# Reading a minibinder's interface with glutathione peroxidase

The surface this binder covers is made mostly of loops, with a short stretch of helix alongside, and it mixes hydrophobic side chains with polar groups and exposed backbone. It belongs to a glutathione peroxidase from the Pentapetalae, a group of flowering plants. The binder is a helical protein of 73 residues.

Target sequence: MAAESSKPPQSVYDFTVKNAKGEDVKLSAYKGKVLLIVNVASQCGLTNSNYSELKTLYELYKDKGLEILAFPCNQFLGQEPGTDEAILEMACTRFKAEFPIFRKVDVNGKDAAPLYEFLKASKGGFLCKDIKWNFSKFLVDKEGKVVDRYAPTTSPLSMKKDIEKLLLQTS

Starting binder sequence: SISEAERQRLMAKYKEDAAQVKINRENIKEAMKEAREIGGKNGERELKDLQADLAQLYMKLALYKMLYQRLAQ

Predicted complex (target, then binder):
């Protein structure tokens, strides 16, 4: 007889992640916000433009209910090699990021963070594919549902219309 | 000097590093294809940035192959 499994995750709010200090952060703390979840790296060709535009996006929308959740990942050409503390320091000082920078994770493979397995497995076809490179983006509505996935080449500022649409939705 | 066991460990490590770099090469090439489809100044900027990543990739691949070959002598 197969044992009943626990209820499968229904939203990003079912997940707990680690911040840069290794402390637990329940994503349910972000209920009611539109979330932009992005895997980041400090030594990528795409780094400067993405961090610059993410900073601008956060400045425009943080007080309107946008949160940006950045997850360092070293899986793509080893372009995020430092410790969690060094990564946070560089994001804050060099890139002037004011949005949360979490603990470094894997996004693909057997040790991928459970949050990223959920993001990749979201229904809607294309979302089952592995993360292809640094600065892949997921947009999550105010109810914690993944609404879209964006390629590394999609600039953060090009997402403004999609973000504004979600910010205007009533819960 | 290094032991035979450590020599074999490093050779396996650099071989695996090179294999991972080759996977990243395919991902960069796919992203470059997407940047060409975007077109315009934005696509051109993304393509230039990805070309820089590809250059870094080939430097790493050459390094790992060289390190492997030195240990294999």
């Amino acid at each position: 007889m197969a044992a009943e499994s626990s209820k499968p995750p229904q939203s990003v709010y079912d997940f707990t992640v680690k911040n840069a200090k290794g402390e637990d952060v329940k994503l349910s703390a972000y209920k009611g916000k539109v979330l932009l979840i992005v895997n980041v790296a400090s030594q990528c060709g795409l780094t400067n433009s993405n961090y610059s535009e993410l900073k601008t996006l956060y400045e425009l929308y943080k007080d309107k209910g946008l949160e940006i959740l950045a997850f360092p990942c070293n899986q793509f050409l080893g372009q995020e090699p430092g410790t969690d503390e060094a990564i946070l320091e560089m994001a804050c000082t060099r890139f002037k990021a004011e949005f949360p920078i979490f603990r470094k994770v894997d996004v693909n493979g057997k040790d991928a963070a459970p949050l990223y397995e959920f993001l990749k497995a979201s229904k809607g076809g294309f979302l089952c594919k592995d993360i292809k490179w640094n600065f892949s983006k997921f947009l999550v509505d105010k109810e914690g549902k993944v609404v879209d996935r964006y390629a590394p080449t999609t600039s953060p500022l090009s997402m403004k219309k999609d973000i504004e649409k979600l910010l205007l939705q009533t819960s | 000097s290094i032991s035979e066991a450590e020599r074999q460990r490093l050779m396996a490590k650099y071989k695996e590093d090179a294999a991972q770099v080759k996977i990243n090469r395919e991902n960069i090439k796919e992203a470059m294809k997407e940047a060409r489809e975007i077109g315009g100044k934005n696509g051109e900027r993304e393509l230039k940035d990805l070309q820089a990543d590809l250059a870094q990739l080939y430097m790493k691949l050459a390094l790992y192959k060289m390190l492997y070959q030195r240990l294999a002598q």

All structures and outcomes here are computed predictions, with no laboratory measurement of affinity behind them. Each variant makes one or more replacements in the binder and is compared with the baseline, the best design up to that point.

## 1. Leu57Phe

How does binding shift, if at all, with Leu57Phe? It is predicted to shift sharply downward. Leu57, on the binder's second helix, rests against target Leu77, whereas the phenylalanine variant cannot be placed reliably on the target. The ring may be too bulky for this spot, hydrophobic though it is.

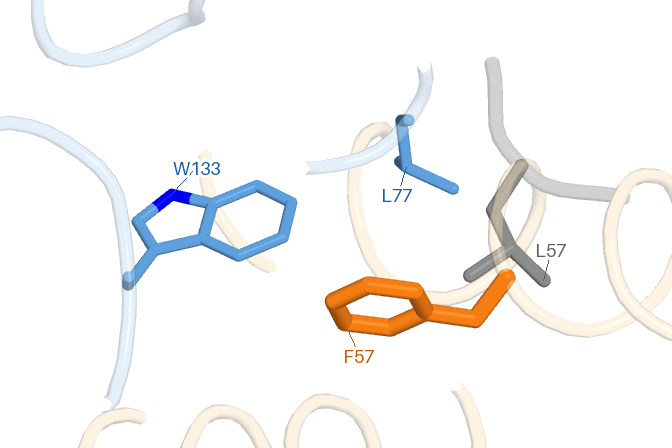
Leu57Phe is shown with the old side chain in gray, the new one in orange, and target Leu77 and Trp133 in blue. Throughout, dashed lines are the polar contacts of just the one model drawn; the description keeps to bonds found in a majority of the models.

## 2. Asn24Glu and Asn27Glu

Judge Asn24Glu with Asn27Glu: does binding drop? Yes, predicted binding drops steeply. On the binder's first helix, Asn24 lies against target Phe76, Leu77 and Trp133, while Asn27 hydrogen-bonds to the backbone of target Lys132. With both glutamates, the binding arrangement becomes uncertain. Burying a charge beside hydrophobic residues could be costly, but neither replacement can be blamed alone.

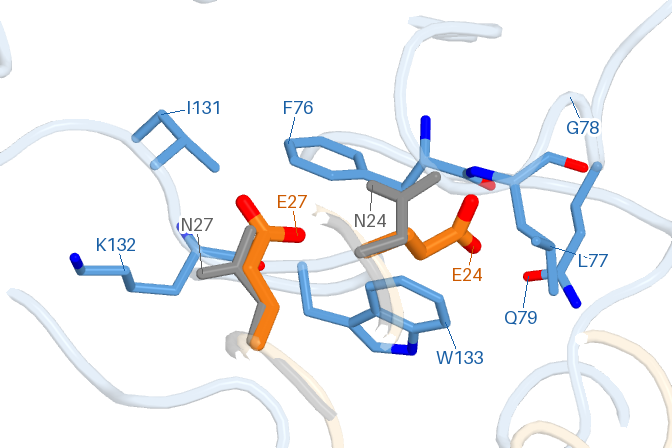
Asn24Glu and Asn27Glu are laid onto the earlier design's pose near target Phe76, Leu77, Lys132 and Trp133.

## 3. Asn27Arg

Is the binder improved by Asn27Arg? It appears not; predicted binding worsens. Asn27 both leans on target Lys132 and bonds to its backbone, and no dependable complex emerges with arginine. A long, positive side chain may suit this lysine less well than a short, neutral amide does.

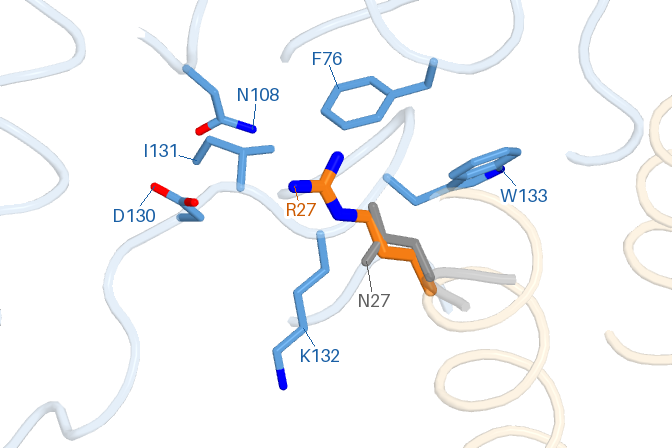
Asn27Arg is shown near target Asp130, Ile131, Lys132 and Trp133.

## 4. Asn24Val

Should Asn24Val be considered a gain-of-binding variant? No, it loses binding heavily in the prediction. Asn24's neighbors on the target, Phe76, Leu77 and Trp133, are hydrophobic, yet valine leaves the binder without a clear placement. Its branched shape may fit poorly, or the polar amide may be needed near the loop backbone.

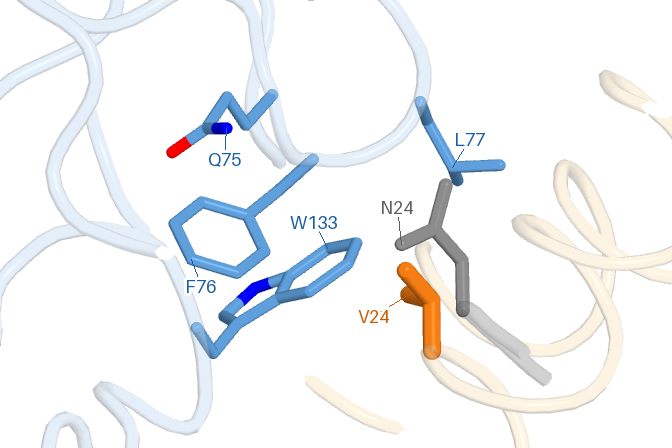
Asn24Val is shown with target Gln75, Phe76, Leu77 and Trp133.

## 5. Asn27Tyr

Is the Asn27Tyr variant a poorer binder than the baseline? Yes, it is predicted to be poorer. The model is too uncertain to show what replaces Asn27's hydrogen bond to the backbone of target Lys132. Since arginine also loses, a compact amide seems better matched to this site than a large side chain.

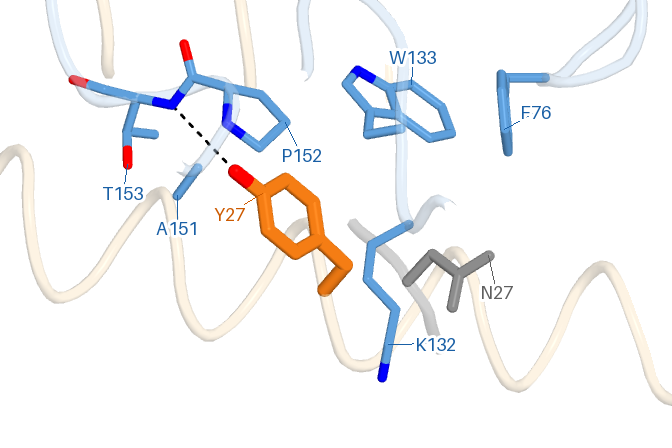
Asn27Tyr is shown near target Lys132, Trp133, Pro152 and Thr153.

## 6. Val21Leu and Ile28Gly

Which way, if either, does binding move with Val21Leu and Ile28Gly? Computed binding moves far downward. On the first helix, Val21 meets target Leu77 and Ile28 meets target Trp133; the variant has no trustworthy bound position. Glycine removes a hydrophobic side chain and tends to loosen helices, while leucine may crowd its site, so either could be responsible.

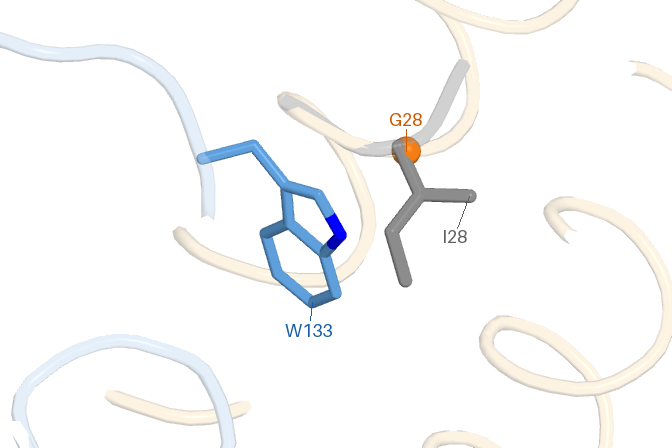
Ile28Gly is laid onto the earlier design's pose beside target Trp133.

## 7. Glu46Ala

Judge the Glu46Ala variant: does binding drop? No, predicted binding climbs substantially. Glu46, on the second helix, presses against target Thr153, while alanine only grazes target Leu46 and Thr153. Such light contact does not explain the gain, which may come from removing a charge that is costly to shield from water. Glu46Ala is carried forward into the baseline.

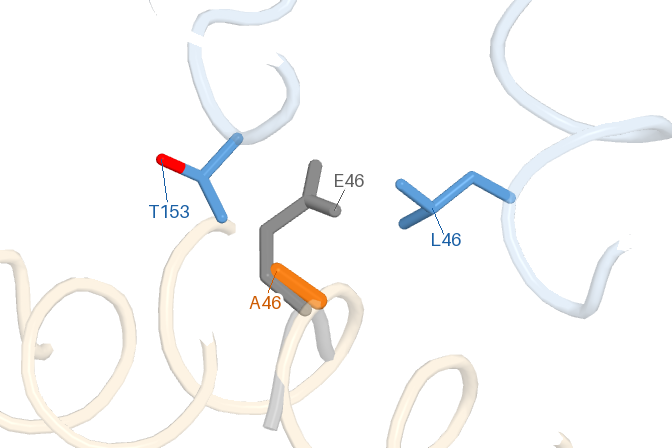
Glu46Ala is shown with target Leu46 and Thr153.

## 8. Asp53Val

Does Asp53Val improve the binder? It appears not; modelled binding worsens greatly. Asp53, on the second helix, nestles against target Cys44 and Trp133 and hydrogen-bonds to target Gln79 and the backbone of Gly45. Valine's side chain cannot form these bonds, which probably explains why the variant finds no convincing fit.

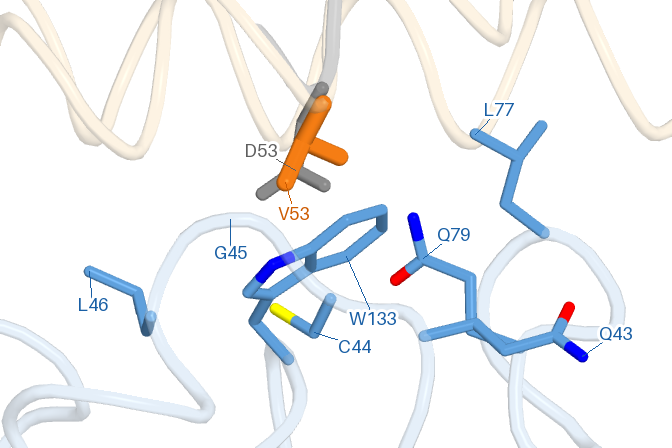
Asp53Val is laid onto the earlier design's pose among target Cys44, Gly45, Gln79 and Trp133.

## 9. Lys60Phe

Does Lys60Phe count as a gain-of-binding variant? No, it is expected to lose a great deal of binding. Lys60, on the second helix, lies along target Leu77, which phenylalanine scarcely reaches. Lysine's flexible carbon chain may follow the leucine's surface in a way that a rigid ring cannot.

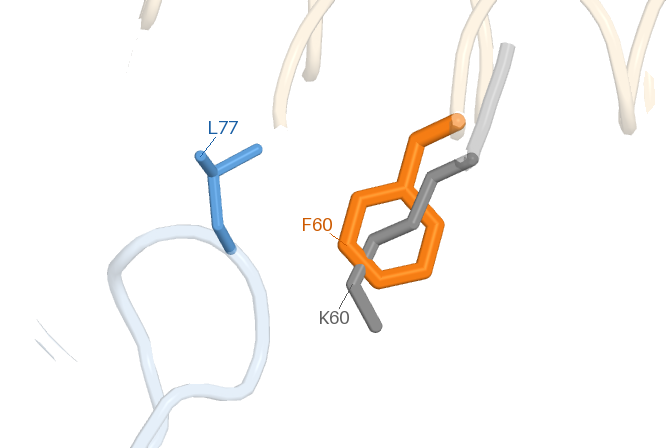
Lys60Phe is shown beside target Leu77.

## 10. Asp49Asn

Does Asp49Asn make a poorer binder than the baseline? Yes, a poorer one by prediction. Asp49, on the second helix, contacts target Gly45 and Leu46 and, in this baseline, hydrogen-bonds to target Ser49. Asparagine stays against Gly45 and bonds to its backbone but gives up the other contacts, apparently an unfavorable trade.

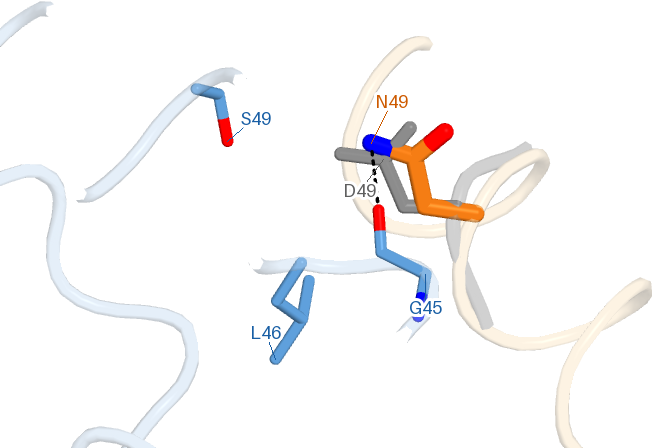
Asp49Asn is shown with target Gly45, Leu46 and Ser49.

## 11. Asp49Ser

How does binding shift, if at all, with Asp49Ser? It shifts downward in the prediction. Serine keeps aspartate's contact with target Gly45 and Leu46, but its hydrogen bond goes to the Gly45 backbone instead of target Ser49. Asparagine makes the same switch, suggesting that this backbone bond is a poor substitute when a polar side chain occupies the site.

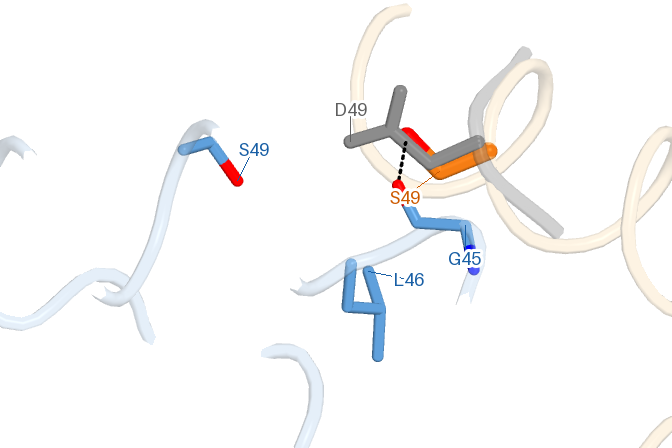
Asp49Ser is shown with target Gly45, Leu46 and Ser49.

## 12. Lys60Thr

Consider Lys60Thr: does binding drop? Yes, computed binding falls a long way. Where Lys60 rests on target Leu77, threonine leaves the whole placement in doubt. Short and branched, it may fail to reach the leucine, and it is also less suited to a helix.

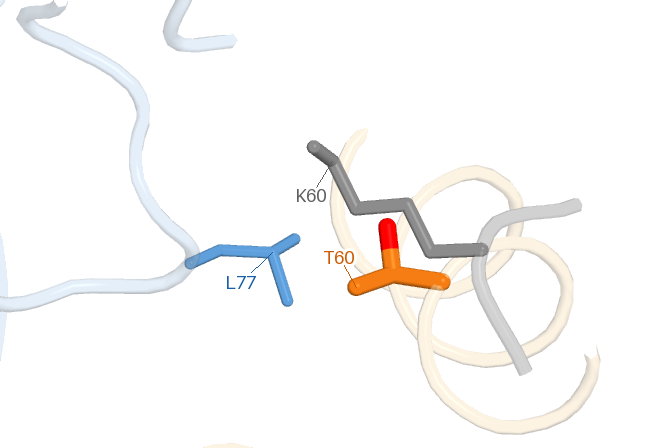
Lys60Thr is shown beside target Leu77.

## 13. Asp49Asn and Lys60Glu

Is the binder improved by Asp49Asn with Lys60Glu? It appears not; predicted binding is far worse. In the baseline, Asp49 bonds to target Ser49 and Lys60 meets target Leu77, but the variant's contacts cannot be read with confidence. Asp49Asn alone costs less, which suggests that reversing the charge at binder position 60 adds to the harm.

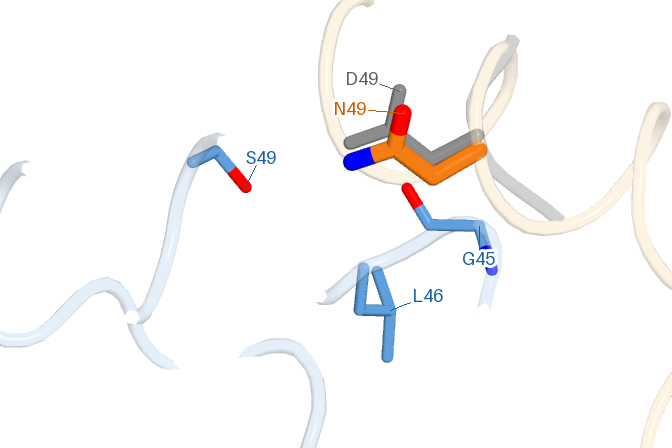
Asp49Asn is laid onto the earlier design's pose near target Gly45, Leu46 and Ser49.

## 14. Ala31Tyr

Should Ala31Tyr be considered a gain-of-binding variant? Yes, it is predicted to gain binding. Ala31, on the first helix, only brushes target Thr153. Tyrosine spreads across target Lys132, Trp133, Ala151, Pro152 and Thr153, and binder Val21 regains contact with target Leu77. The ring seems to fill space that alanine leaves empty. Ala31Tyr joins Glu46Ala in the baseline.

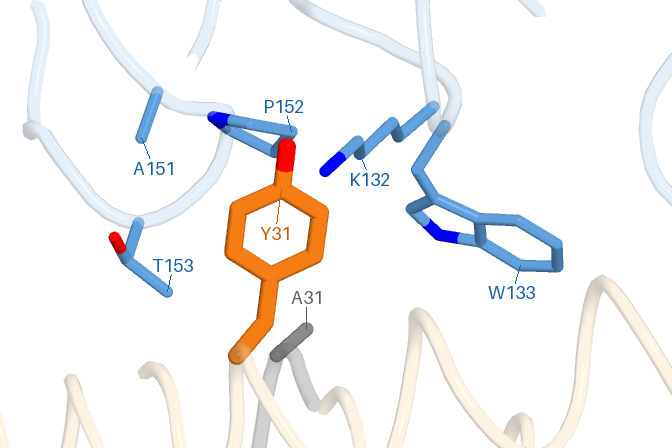
Ala31Tyr is shown with target Lys132, Trp133, Ala151, Pro152 and Thr153.

## 15. Asn24Tyr and Asp49Leu

Is the variant with Asn24Tyr and Asp49Leu a poorer binder than the baseline? Yes, it is predicted to be much poorer. Tyr24 keeps asparagine's contact with target Trp133, adds Phe76 and bonds to the backbone of Gln75. Binder Leu49 keeps target Leu46 but loses Gly45 and the bond to Ser49.

Elsewhere, binder Val21 leaves target Leu77, and binder Tyr31 leaves target Trp133, which binder Leu57 now touches. Binder Gln56 trades a bond to the backbone of target Gln43 for contact with Leu77. The new contacts may come at the expense of the overall fit, though neither replacement is isolated.

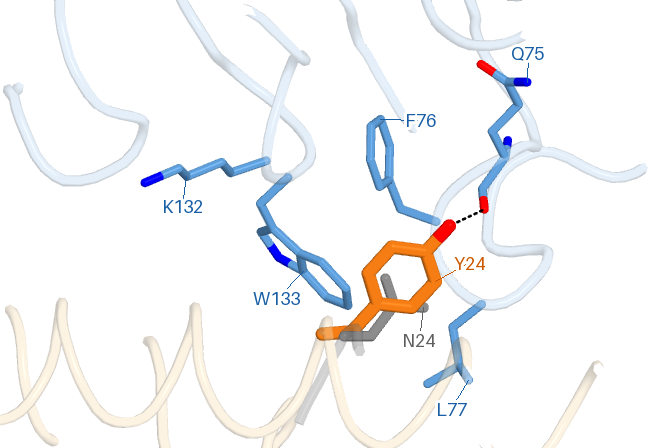
Asn24Tyr is shown with target Gln75, Phe76, Leu77, Lys132 and Trp133.

## 16. Asp49Gly and Leu57Ala

How does binding shift, if at all, with Asp49Gly and Leu57Ala? It is predicted to shift upward. Gly49 gives up aspartate's contacts with target Leu46 and Ser49 and only skims Gly45, while Ala57 still meets target Leu77. Binder Asn24 and Gln56 also settle against Leu77, although Tyr31 loses target Ala151 and Gln56 loses its bond to the backbone of target Gln43.

Smaller side chains may let the helices sit closer around Leu77, but the credit cannot be divided between them. Both replacements enter the baseline.

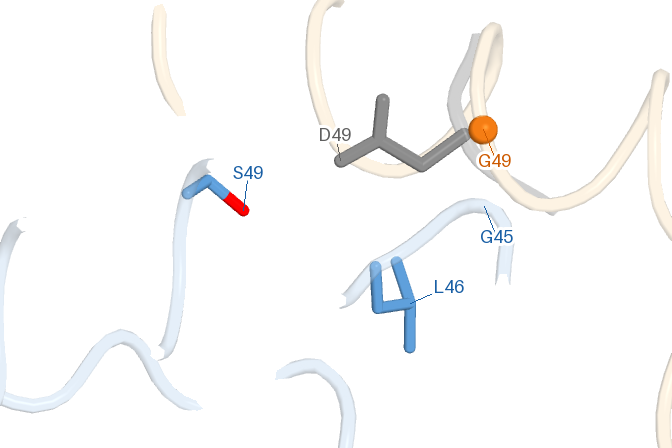
Asp49Gly is shown with target Gly45, Leu46 and Ser49.

## 17. Glu34Asp

Judge the Glu34Asp variant: does binding drop? No, predicted binding holds roughly steady. Glu34, on the first helix, hydrogen-bonds to target Thr153, which the shorter aspartate hardly touches. That bond probably contributes little, perhaps because water can replace it. The baseline keeps Glu34.

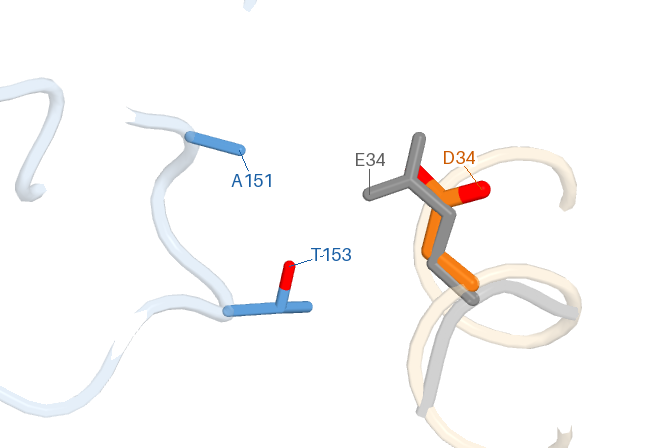
Glu34Asp is shown with target Ala151 and Thr153.

## 18. Asp53Leu

Is the binder improved by Asp53Leu? It appears not; computed binding worsens severely, and no reliable complex results. Leucine branches much as aspartate does, but cannot hydrogen-bond to target Gln79 or the Gly45 backbone. Together with the valine result, this points to a need for polar bonding here.

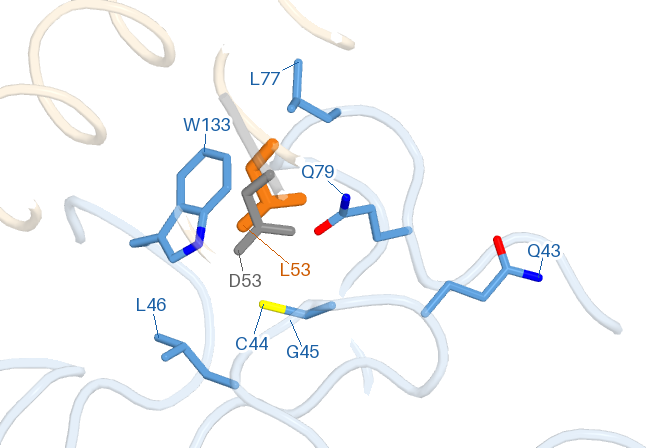
Asp53Leu is shown among target Cys44, Gly45, Gln79 and Trp133.

## The best design and what this target favors

The best design overall is variant 16, which carries Ala31Tyr, Glu46Ala, Asp49Gly and Leu57Ala. It is predicted to bind far better than the starting binder, and its interface is modelled with confidence.

Final binder sequence: SISEAERQRLMAKYKEDAAQVKINRENIKEYMKEAREIGGKNGERALKGLQADLAQAYMKLALYKMLYQRLAQ

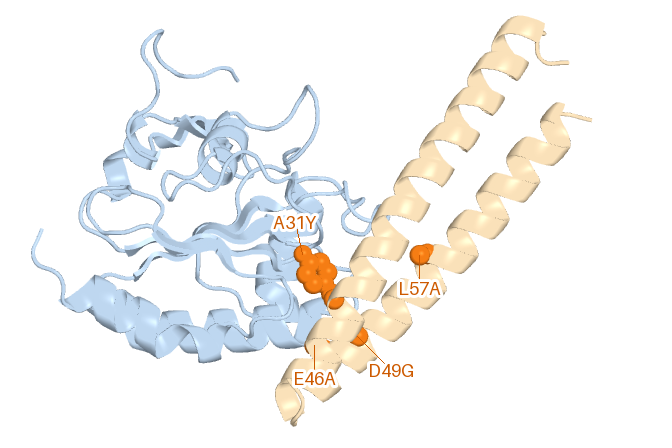
The whole final complex is shown with the target in pale blue, the binder in pale orange, and the side chains that differ from the start as orange spheres.

The predictions favor a binder that surrounds target Leu77 and Trp133 while hydrogen-bonding to the nearby loops. Binder Val21, Asn24, Gln56, Ala57 and Lys60 gather around Leu77, and binder Asn24, Ile28, Tyr31 and Asp53 cover Trp133. Farther along, binder Arg45 forms a salt bridge with target Glu53, though no variant tests its value.

Short polar side chains are favored where the binder meets loop backbone: Asp53 at target Gly45, Asn27 at target Lys132 and, in the final model, Asn24 at target Leu77. Binder position 60 does best with a long, flexible lysine, and position 31 rewards a tyrosine ring. Small residues suit other sites on the second helix, with alanine at 46 and, as a pair, glycine at 49 and alanine at 57.

The predictions argue against hydrophobic replacements at binder positions 24 and 53, large side chains at 27, glutamate at 46, asparagine or serine at 49, phenylalanine at 57, and phenylalanine or threonine at 60. A hydrophobic neighbor on the target is not reason enough to add bulk, which seems to help only where there is room to fill.